Single replacements in an antibody Fv modelled against a Nonlabens glutaredoxin domain-containing protein

The target was a glutaredoxin domain-containing protein from Nonlabens, with the sequence: MKSLFVLLFLFTRALAFSQTETSTQQETQLIVYGIDDCHYCHDSRALLDKNKVEYTFYDVDTNVAKRKEMIEGLKAASIDLKNLNMPVIKKSGRYLINDGDFDQFLEKLIPFTKDHVSKS

The starting Fv, numbered sequentially along each chain, was: VH: QVQLQESGPGLVKPSETLSLTCTVSGYSLDKISLLGWIRQPPGKGLEWIGSIFDGVVADYNPSLKTRVTISVDTSKNQFSLKLSSVTAADTAVYYCARERVIFGGSQLRELNVFDIWGQGTMVTVSS VL: QSALTQPPSASGSPGQSVTISCTGTSSDVGLLSDVSWYQQHPGKAPKLMIYEVSKRPSGVPDRFSGSKSGNTASLTVSGLQAEDEADYYCSSSASSTMTVFGGGTKLTVL

Here is the predicted structure of the unmutated complex.
């Protein structure tokens, strides 16, 4: 049980810890997928900011990896992409989408952010 | 101009895997894409095989779903079809095609129409 | 068996109009809301002629038109020309995860 084994164990624990923290944060984190020049996205972020809601914004026009993540998640959730408007809001594997009635979307936004995964 | 070109073996033995590649030029597959494969047996109609959205979500014809895989290689600007356990019934002209997607402003919309087609490649399944 | 039914053949003389039908098997909901039409000459790839029931892509002449009534979509080719002799396929989204083609119609220009 020499220095090499100690370093290997520390390395493997750090990797496992990093994966666990990343996974947990993504499940509880509010994510806003949008486009930087999108008026709906600006208004949505302004409402979140006004209500002091923490979120992470991804520009899916410039961030290829996050665009693919959004598409994969929406398809896995059986959300139709025939007429999808930005932004797309994600929390705890659930989505709030803009289906063309943006006033109604904004009315649902803050209530949607208060939902979270709880122990059952 | 966006162009699609199929490539792969013209002859495949029964029970083996049919493997085709579509090379895309004039459009980067790093950008959003919806890409499909369609086949046509000699003297018969068109049959949709499957489509892949942005390289990450594939949908397949239920009649082929257990035997088909579609994938994208963005580094080569190509997408591919693998059809396993082939029989003579899989003899057809195989087309790759682009489905139209609108992405801009506030909108992402798939139209489920094939607006650009490859030339087609004949694949014969024979012993 | 296709969920979209087309007549196997249609014909007309030069200058006439011909209509090709595409009928859903169960309902006019879902199968016909996003109908497209393709033209295919022998030995060639299909070419998109009509999308979203009635819209023409750039470069398709306006003598090609599309419509829908009930569970039947129609492609009308007016002012028939010899080069319109081809196979014609309708297509629709059968669901959010499936595309279907009609069986095809061979159009003959007499």
């Amino acid at each position: 049980m020499k220095s090499l084994f100690v370093l290997l164990f520390l390395f493997t624990r750090a990797l496992a810890f990093s994966q666990t923290e990343t996974s947990t944060q993504q499940e509880t984190q509010l994510i806003v997928y949008g486009i930087d020049d999108c008026h709906y996205c600006h208004d949505s972020r302004a409402l979140l900011d006004k209500n002091k809601v923490e979120y992470t914004f991804y520009d899916v026009d410039t961030n290829v990896a996050k665009r693919k993540e959004m598409i994969e998640g929406l398809k896995a959730a059986s959300i139709d992409l025939k007429n999808l408007n930005m932004p797309v809001i994600k929390k705890s594997g659930r989505y709030l989408i803009n289906d063309g009635d943006f006033d109604q979307f904004l009315e649902k936004l803050i209530p949607f952010t208060k939902d979270h995964v709880s122990k059952s | 101009q966006v162009q699609l070109q199929e490539s792969g073996p013209g002859l495949v033995k029964p029970s083996e895997t049919l493997s085709l590649t579509c090379t895309v030029s004039g459009y980067s597959l790093d950008k959003i894409s919806l890409l499909g494969w369609i086949r046509q047996p000699p003297g018969k109609g068109l049959e949709w095989i499957g489509s892949i959205f942005d390289g990450v979500v594939a949908d397949y014809n239920p009649s082929l779903k257990t035997r088909v895989t579609i994938s994208v290689d963005t580094s080569k600007n190509q997408f591919s079809l693998k059809l396993s356990s082939v029989t003579a019934a899989d003899t057809a002209v195989y087309y790759c095609a682009r489905e139209r997607v609108i992405f801009g402003g506030s909108q992402l919309r798939e139209l489920n129409v094939f607006d650009i087609w490859g030339q087609g490649t004949m694949v014969t399944v024979s012993s | 068996q296709s969920a979209l039914t087309q007549p196997p053949s249609a014909s007309g003389s030069p200058g006439q109009s011909v209509t090709i039908s595409c009928t859903g098997t169960s309902s006019d909901v879902g199968l016909l809301s996003d109908v497209s039409w393709y033209q295919q000459h022998p030995g060639k790839a299909p070419k998109l002629m009509i999308y979203e029931v009635s819209k023409r892509p750039s470069g398709v002449p306006d003598r090609f038109s599309g419509s829908k009534s009930g569970n039947t979509a129609s492609l009308t080719v007016s002012g028939l020309q010899a080069e319109d002799e081809a196979d014609y396929y309708c297509s629709s989204s059968a669901s959010s995860t499936m595309t279907v083609f009609g069986g095809g119609t061979k159009l003959t220009v007499l």

Structures and binding changes alike came from a computer model's assessment of each variant, and none was measured.

The first trial put threonine in place of heavy-chain Asp30, whose backbone formed a hydrogen bond with target Arg67. The variant performed on a par in silico with the reference, meaning the best design so far, here the starting Fv. Thr30 kept the bond, which probably depended little on the side chain. Asp30 was retained.

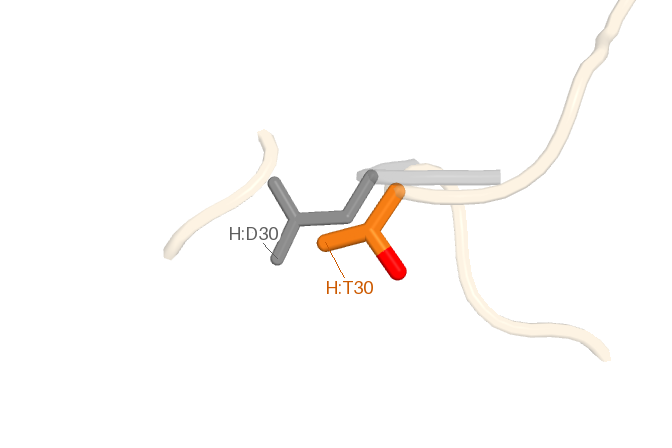
Threonine in place of heavy-chain Asp30, with no target residue near enough to draw; in the close-ups the old side chain is gray, the new one orange and target residues blue. Throughout, dashed lines are the polar contacts of just the one model drawn; the text follows the consensus of the predictions, so the two can differ.

The second trial placed phenylalanine at light-chain Ser96, which only grazed target Lys75 and Asp80. This design underperformed the reference in silico and was dropped. The ring lay against target Leu81 and Lys82, and heavy-chain Asp59 gained a salt bridge to target Lys75, but heavy-chain Ile32, Phe53 and Val57 lost contacts with the target helix bearing Ile71, Glu72 and Lys75. Accommodating the ring may have disturbed the fit along that helix.

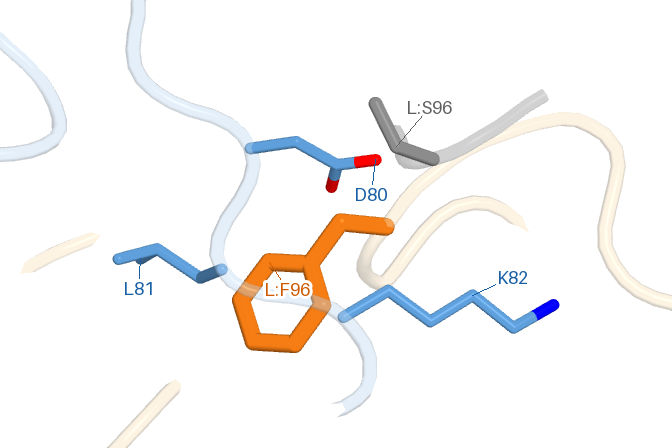
Phenylalanine in place of light-chain Ser96 near target Asp80, Leu81 and Lys82, with the old binder laid onto the new pose.

In the third trial, valine took the place of light-chain Ser93, a hydrogen-bonding partner of target Lys82. Predicted binding was essentially unchanged, and serine stayed. Valine, having no hydroxyl, merely brushed the lysine, which suggested that the hydrogen bond had contributed little.

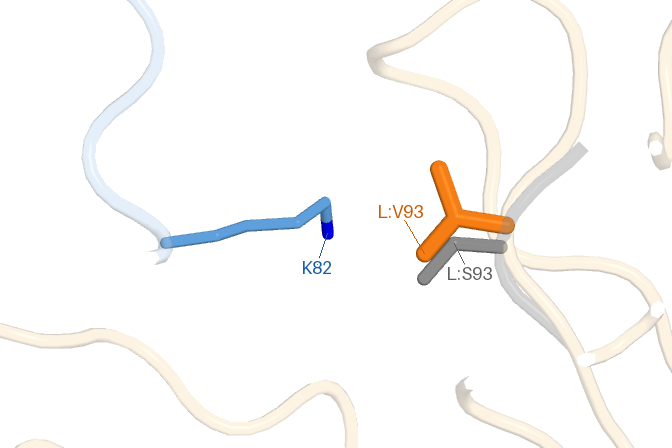
Valine in place of light-chain Ser93, beside target Lys82.

The fourth trial tested leucine in place of heavy-chain Arg109, which rested against target Lys82. The variant underperformed in silico by a wide margin and was discarded. Leu109 made only glancing contact with target Leu81 and Asn83. Although a few contacts formed elsewhere, heavy-chain Ile32, Phe53 and Phe103 lost those with target Ile71, Lys75 and Arg67, respectively. The long, charged arginine may have helped position the third heavy-chain binding loop, CDR-H3, since its own contact hardly explained so large an effect.

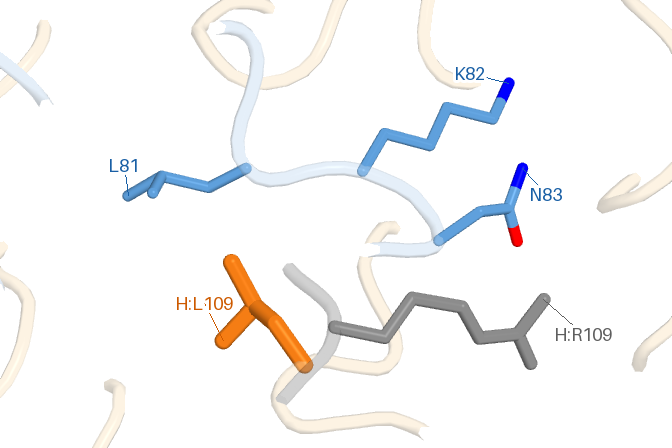
Leucine in place of heavy-chain Arg109, with target Leu81, Lys82 and Asn83.

For the fifth trial, tryptophan replaced heavy-chain Leu108, which lay against target Leu84 and shared a backbone hydrogen bond with it. In silico, the result underperformed the reference, so leucine remained. Trp108 preserved the bond and reached target Arg67, Met70, Ile71, Leu84 and Met86, yet heavy-chain Ile32, Phe53 and Val57 again lost contacts along the helix. The bulky indole probably found its wider footprint at the expense of neighboring residues.

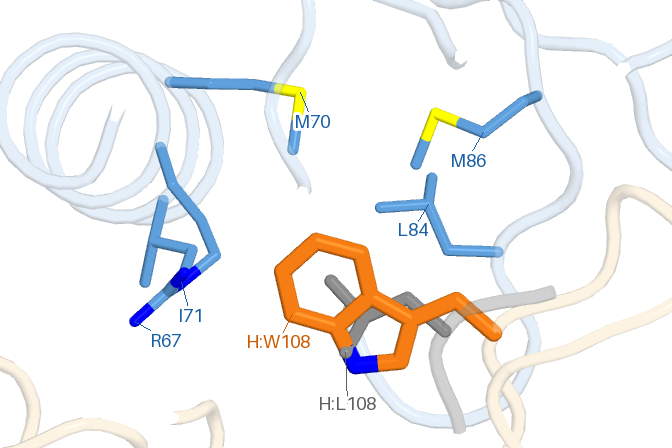
Tryptophan in place of heavy-chain Leu108, among target Arg67, Met70, Ile71, Leu84 and Met86.

The sixth trial put histidine in place of the same Leu108, the partner of target Leu84. This variant greatly underperformed the reference in silico and was set aside. The binder shifted on the target, and His108 lost both the packing and the backbone bond with Leu84, retaining only a faint contact with target Asn85. Together, the two replacements suggested a hydrophobic site suited to a medium-sized aliphatic side chain, where a polar ring was more disruptive than a large, mostly nonpolar one.

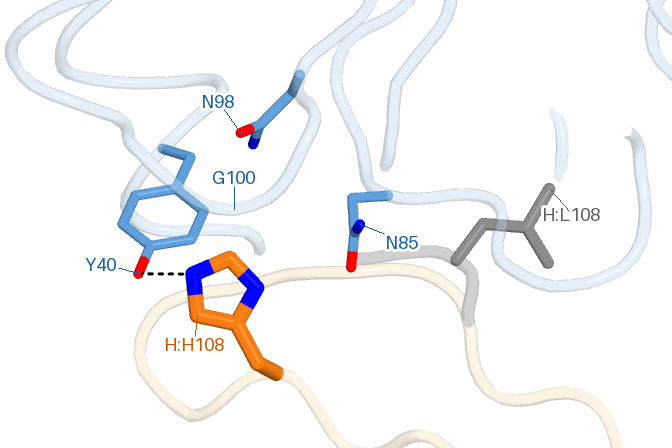
Histidine in place of heavy-chain Leu108 near target Tyr40, Asn85, Asn98 and Gly100, with the old binder laid onto the new pose.

Serine was substituted for heavy-chain Lys31 in the seventh trial. The lysine had only marginal contact with target Arg67. The two designs were comparable in silico, and the reference stood. Ser31 was just as peripheral, and removing a positive charge near the arginine apparently mattered little.

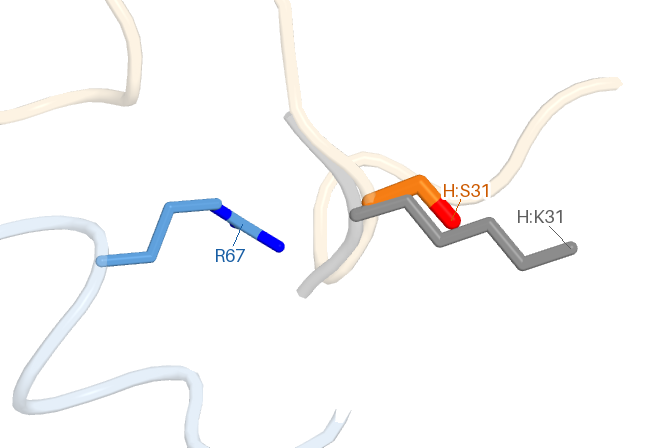
Serine in place of heavy-chain Lys31, near target Arg67.

The eighth trial introduced glycine in place of heavy-chain Ser106, which contacted target Tyr40 and formed a backbone hydrogen bond with target Met86. The variant matched the reference in silico and was not adopted. Gly106 gave up the tyrosine contact but kept the bond, implying that the main chain did most of the work here.

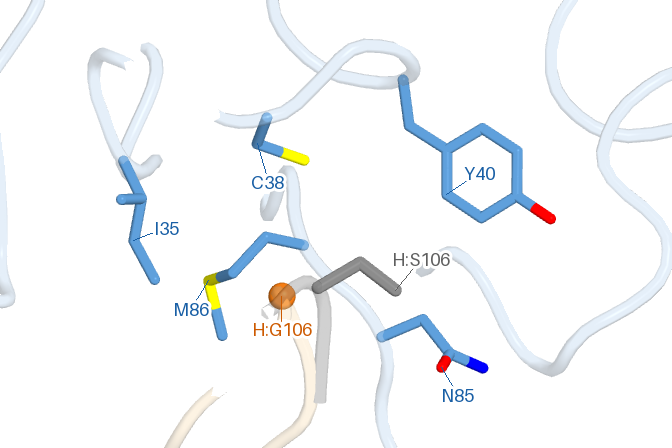
Glycine in place of heavy-chain Ser106, with target Ile35, Cys38, Tyr40, Asn85 and Met86.

In the ninth trial, tyrosine replaced heavy-chain Asp54. The aspartate formed salt bridges with target Arg67 and Lys68, made a backbone hydrogen bond to Lys68 and leaned on target Ile71. The variant underperformed severely in silico and was rejected. The model could not place it reliably on the target, so no new contacts could be assigned. A compact carboxylate complements two adjacent positive charges, and both the lost charge and the added bulk could have contributed.

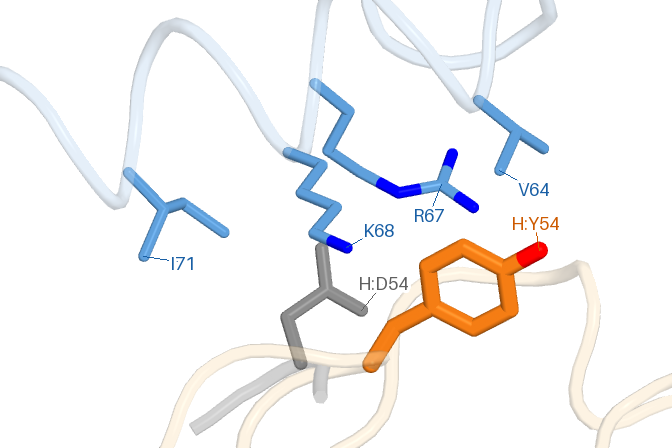
Tyrosine in place of heavy-chain Asp54, with target Val64, Arg67, Lys68 and Ile71.

The tenth trial tested leucine in place of heavy-chain Phe53, whose ring touched target Ile71, Lys75 and Leu81. This design outperformed the reference in silico and took over that role. Leu53 kept the hydrophobic contacts with Ile71 and Leu81 but no longer reached Lys75, which paired with heavy-chain Asp59. Heavy-chain Asp54 and Val56 gained packing on target Arg67 and Ile71, respectively, while heavy-chain Ile32, Val57 and Arg109 each lost a contact. The smaller side chain may have let its loop settle better against the helix. The Asp59 salt bridge was unlikely to be the whole explanation, having also appeared in several underperforming variants.

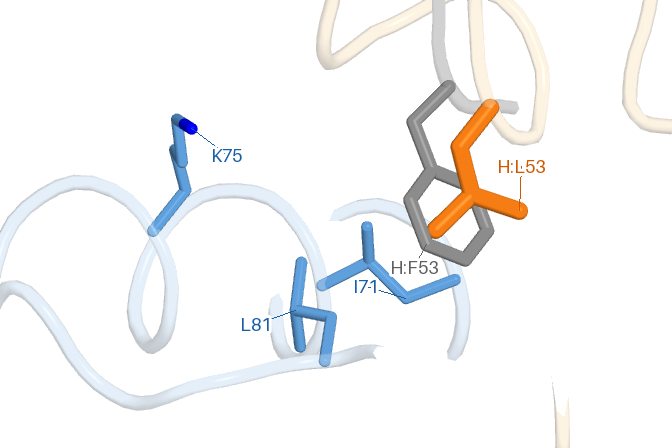
Leucine in place of heavy-chain Phe53, facing target Ile71, Lys75 and Leu81.

With Leu53 carried forward, the eleventh trial put serine in place of heavy-chain Asp30, whose backbone was still bonded to target Arg67. No appreciable difference emerged in silico, and aspartate was kept. Serine preserved the bond as threonine had, again pointing to a main-chain role.

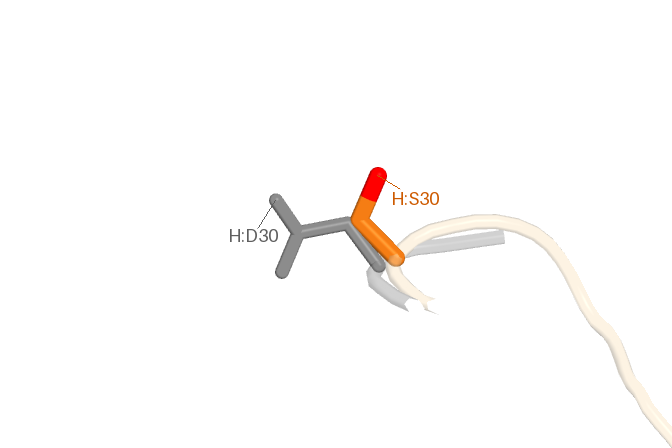
Serine in place of heavy-chain Asp30, with no target residue near enough to draw.

The twelfth trial placed isoleucine at heavy-chain Gly104, which lightly touched target Ile35. The variant markedly underperformed the reference in silico, and glycine stayed. Ile104 found no consistent partner on the target. Heavy-chain Gln107 gained contacts with target Asn83 and Asn85, but heavy-chain Glu110 lost a backbone hydrogen bond with target Lys82. Glycine permits backbone angles that a branched residue disfavors, so the replacement may have distorted CDR-H3.

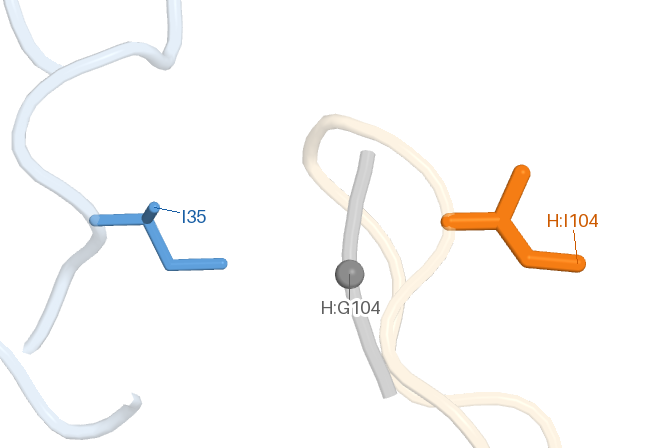
Isoleucine in place of heavy-chain Gly104, near target Ile35.

The thirteenth trial put isoleucine in place of heavy-chain Glu110. In the starting Fv this glutamate had formed a salt bridge with target Lys75, but in the reference it lay against target Lys82, bonded backbone to backbone. The replacement outperformed glutamate in silico and joined Leu53 in the new reference. Ile110 kept those contacts, added a further backbone hydrogen bond to Lys82 and packed against target Leu81. Heavy-chain Gln107 gained a hydrogen bond to target Asn85, while light-chain Ser93 lost its bond to Lys82. With Lys75 already paired to heavy-chain Asp59, the charge was probably dispensable, and a hydrophobic side chain better suited Leu81 and the aliphatic stem of Lys82.

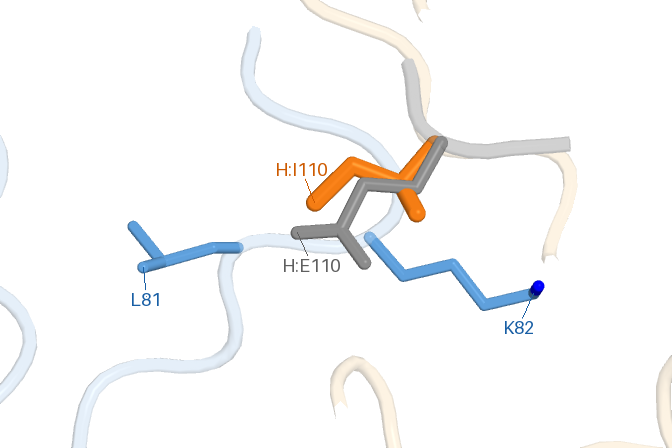
Isoleucine in place of heavy-chain Glu110, beside target Leu81 and Lys82.

In the fourteenth trial, tyrosine replaced light-chain Ser93, by then only in passing contact with target Lys82. Variant and reference were level in silico, so serine remained. Tyr93 packed against the lysine without evident benefit. Since serine, valine and tyrosine were all tolerated, this position seemed to contribute little.

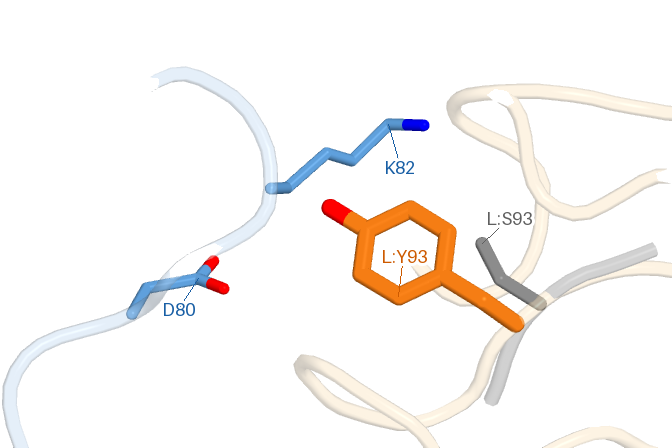
Tyrosine in place of light-chain Ser93, with target Asp80 and Lys82.

The fifteenth trial tested leucine in place of heavy-chain Phe103, which sat against target Ile35, Val60, Asp61 and Arg67. The variant outperformed the reference in silico and was adopted. Leu103 touched the same residues, and heavy-chain Gln107 added packing on target Asn85. The contacts said little about the cause, although the smaller, more flexible leucine may have fitted this partly hydrophobic patch more easily.

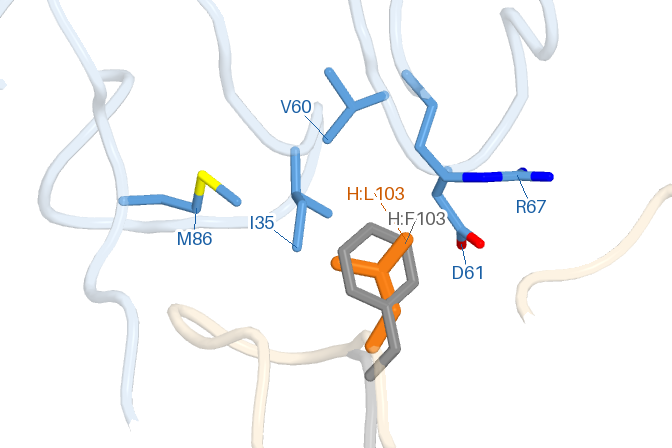
Leucine in place of heavy-chain Phe103, among target Ile35, Val60, Asp61, Arg67 and Met86.

The best design overall combined heavy-chain Leu53, Ile110 and Leu103 with an unaltered light chain. It far outperformed the starting Fv in silico, and its interface was predicted with confidence. Its sequence was: VH: QVQLQESGPGLVKPSETLSLTCTVSGYSLDKISLLGWIRQPPGKGLEWIGSILDGVVADYNPSLKTRVTISVDTSKNQFSLKLSSVTAADTAVYYCARERVILGGSQLRILNVFDIWGQGTMVTVSS VL: QSALTQPPSASGSPGQSVTISCTGTSSDVGLLSDVSWYQQHPGKAPKLMIYEVSKRPSGVPDRFSGSKSGNTASLTVSGLQAEDEADYYCSSSASSTMTVFGGGTKLTVL

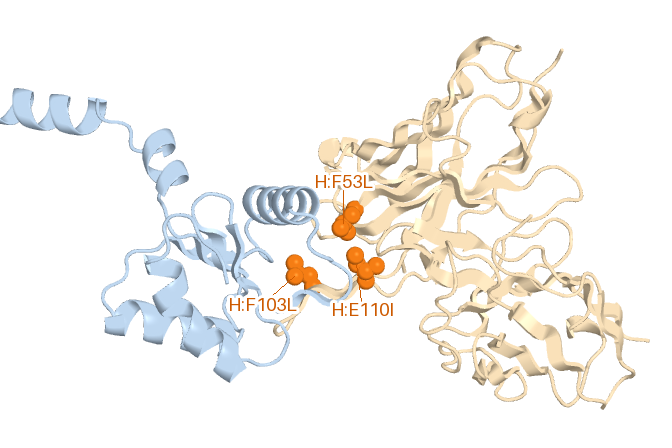
The final complex, with the target in pale blue, the binder in pale orange and the side chains that differ from the start as orange spheres.

The predictions favored a binder that engaged the target's Arg67 to Lys75 helical face together with its Leu81 to Met86 segment. Medium-sized aliphatic side chains were preferred at heavy-chain positions 53 (against target Ile71), 103 (Ile35 and Val60), 108 (Leu84) and 110 (Leu81 and Lys82). Acidic residues met the target's basic ones: heavy-chain Asp54 paired with Arg67 and Lys68, and in the final model heavy-chain Asp59 paired with Lys75 and light-chain Asp34 with Lys82, although these last two were never varied. CDR-H3 made backbone hydrogen bonds to target Lys82, Leu84 and Met86, and the predictions favored keeping its Gly104 and Arg109, possibly for the loop's shape.

Heavy-chain positions 30, 31 and 106 and light-chain position 93 tolerated the replacements tried. The predictions disfavored aromatic rings at heavy-chain positions 54 and 108 and light-chain position 96, and branched hydrophobic residues at heavy-chain positions 104 and 109. On this target, a side chain that fitted without unsettling its neighbors appeared to count for more than one that touched more of the surface.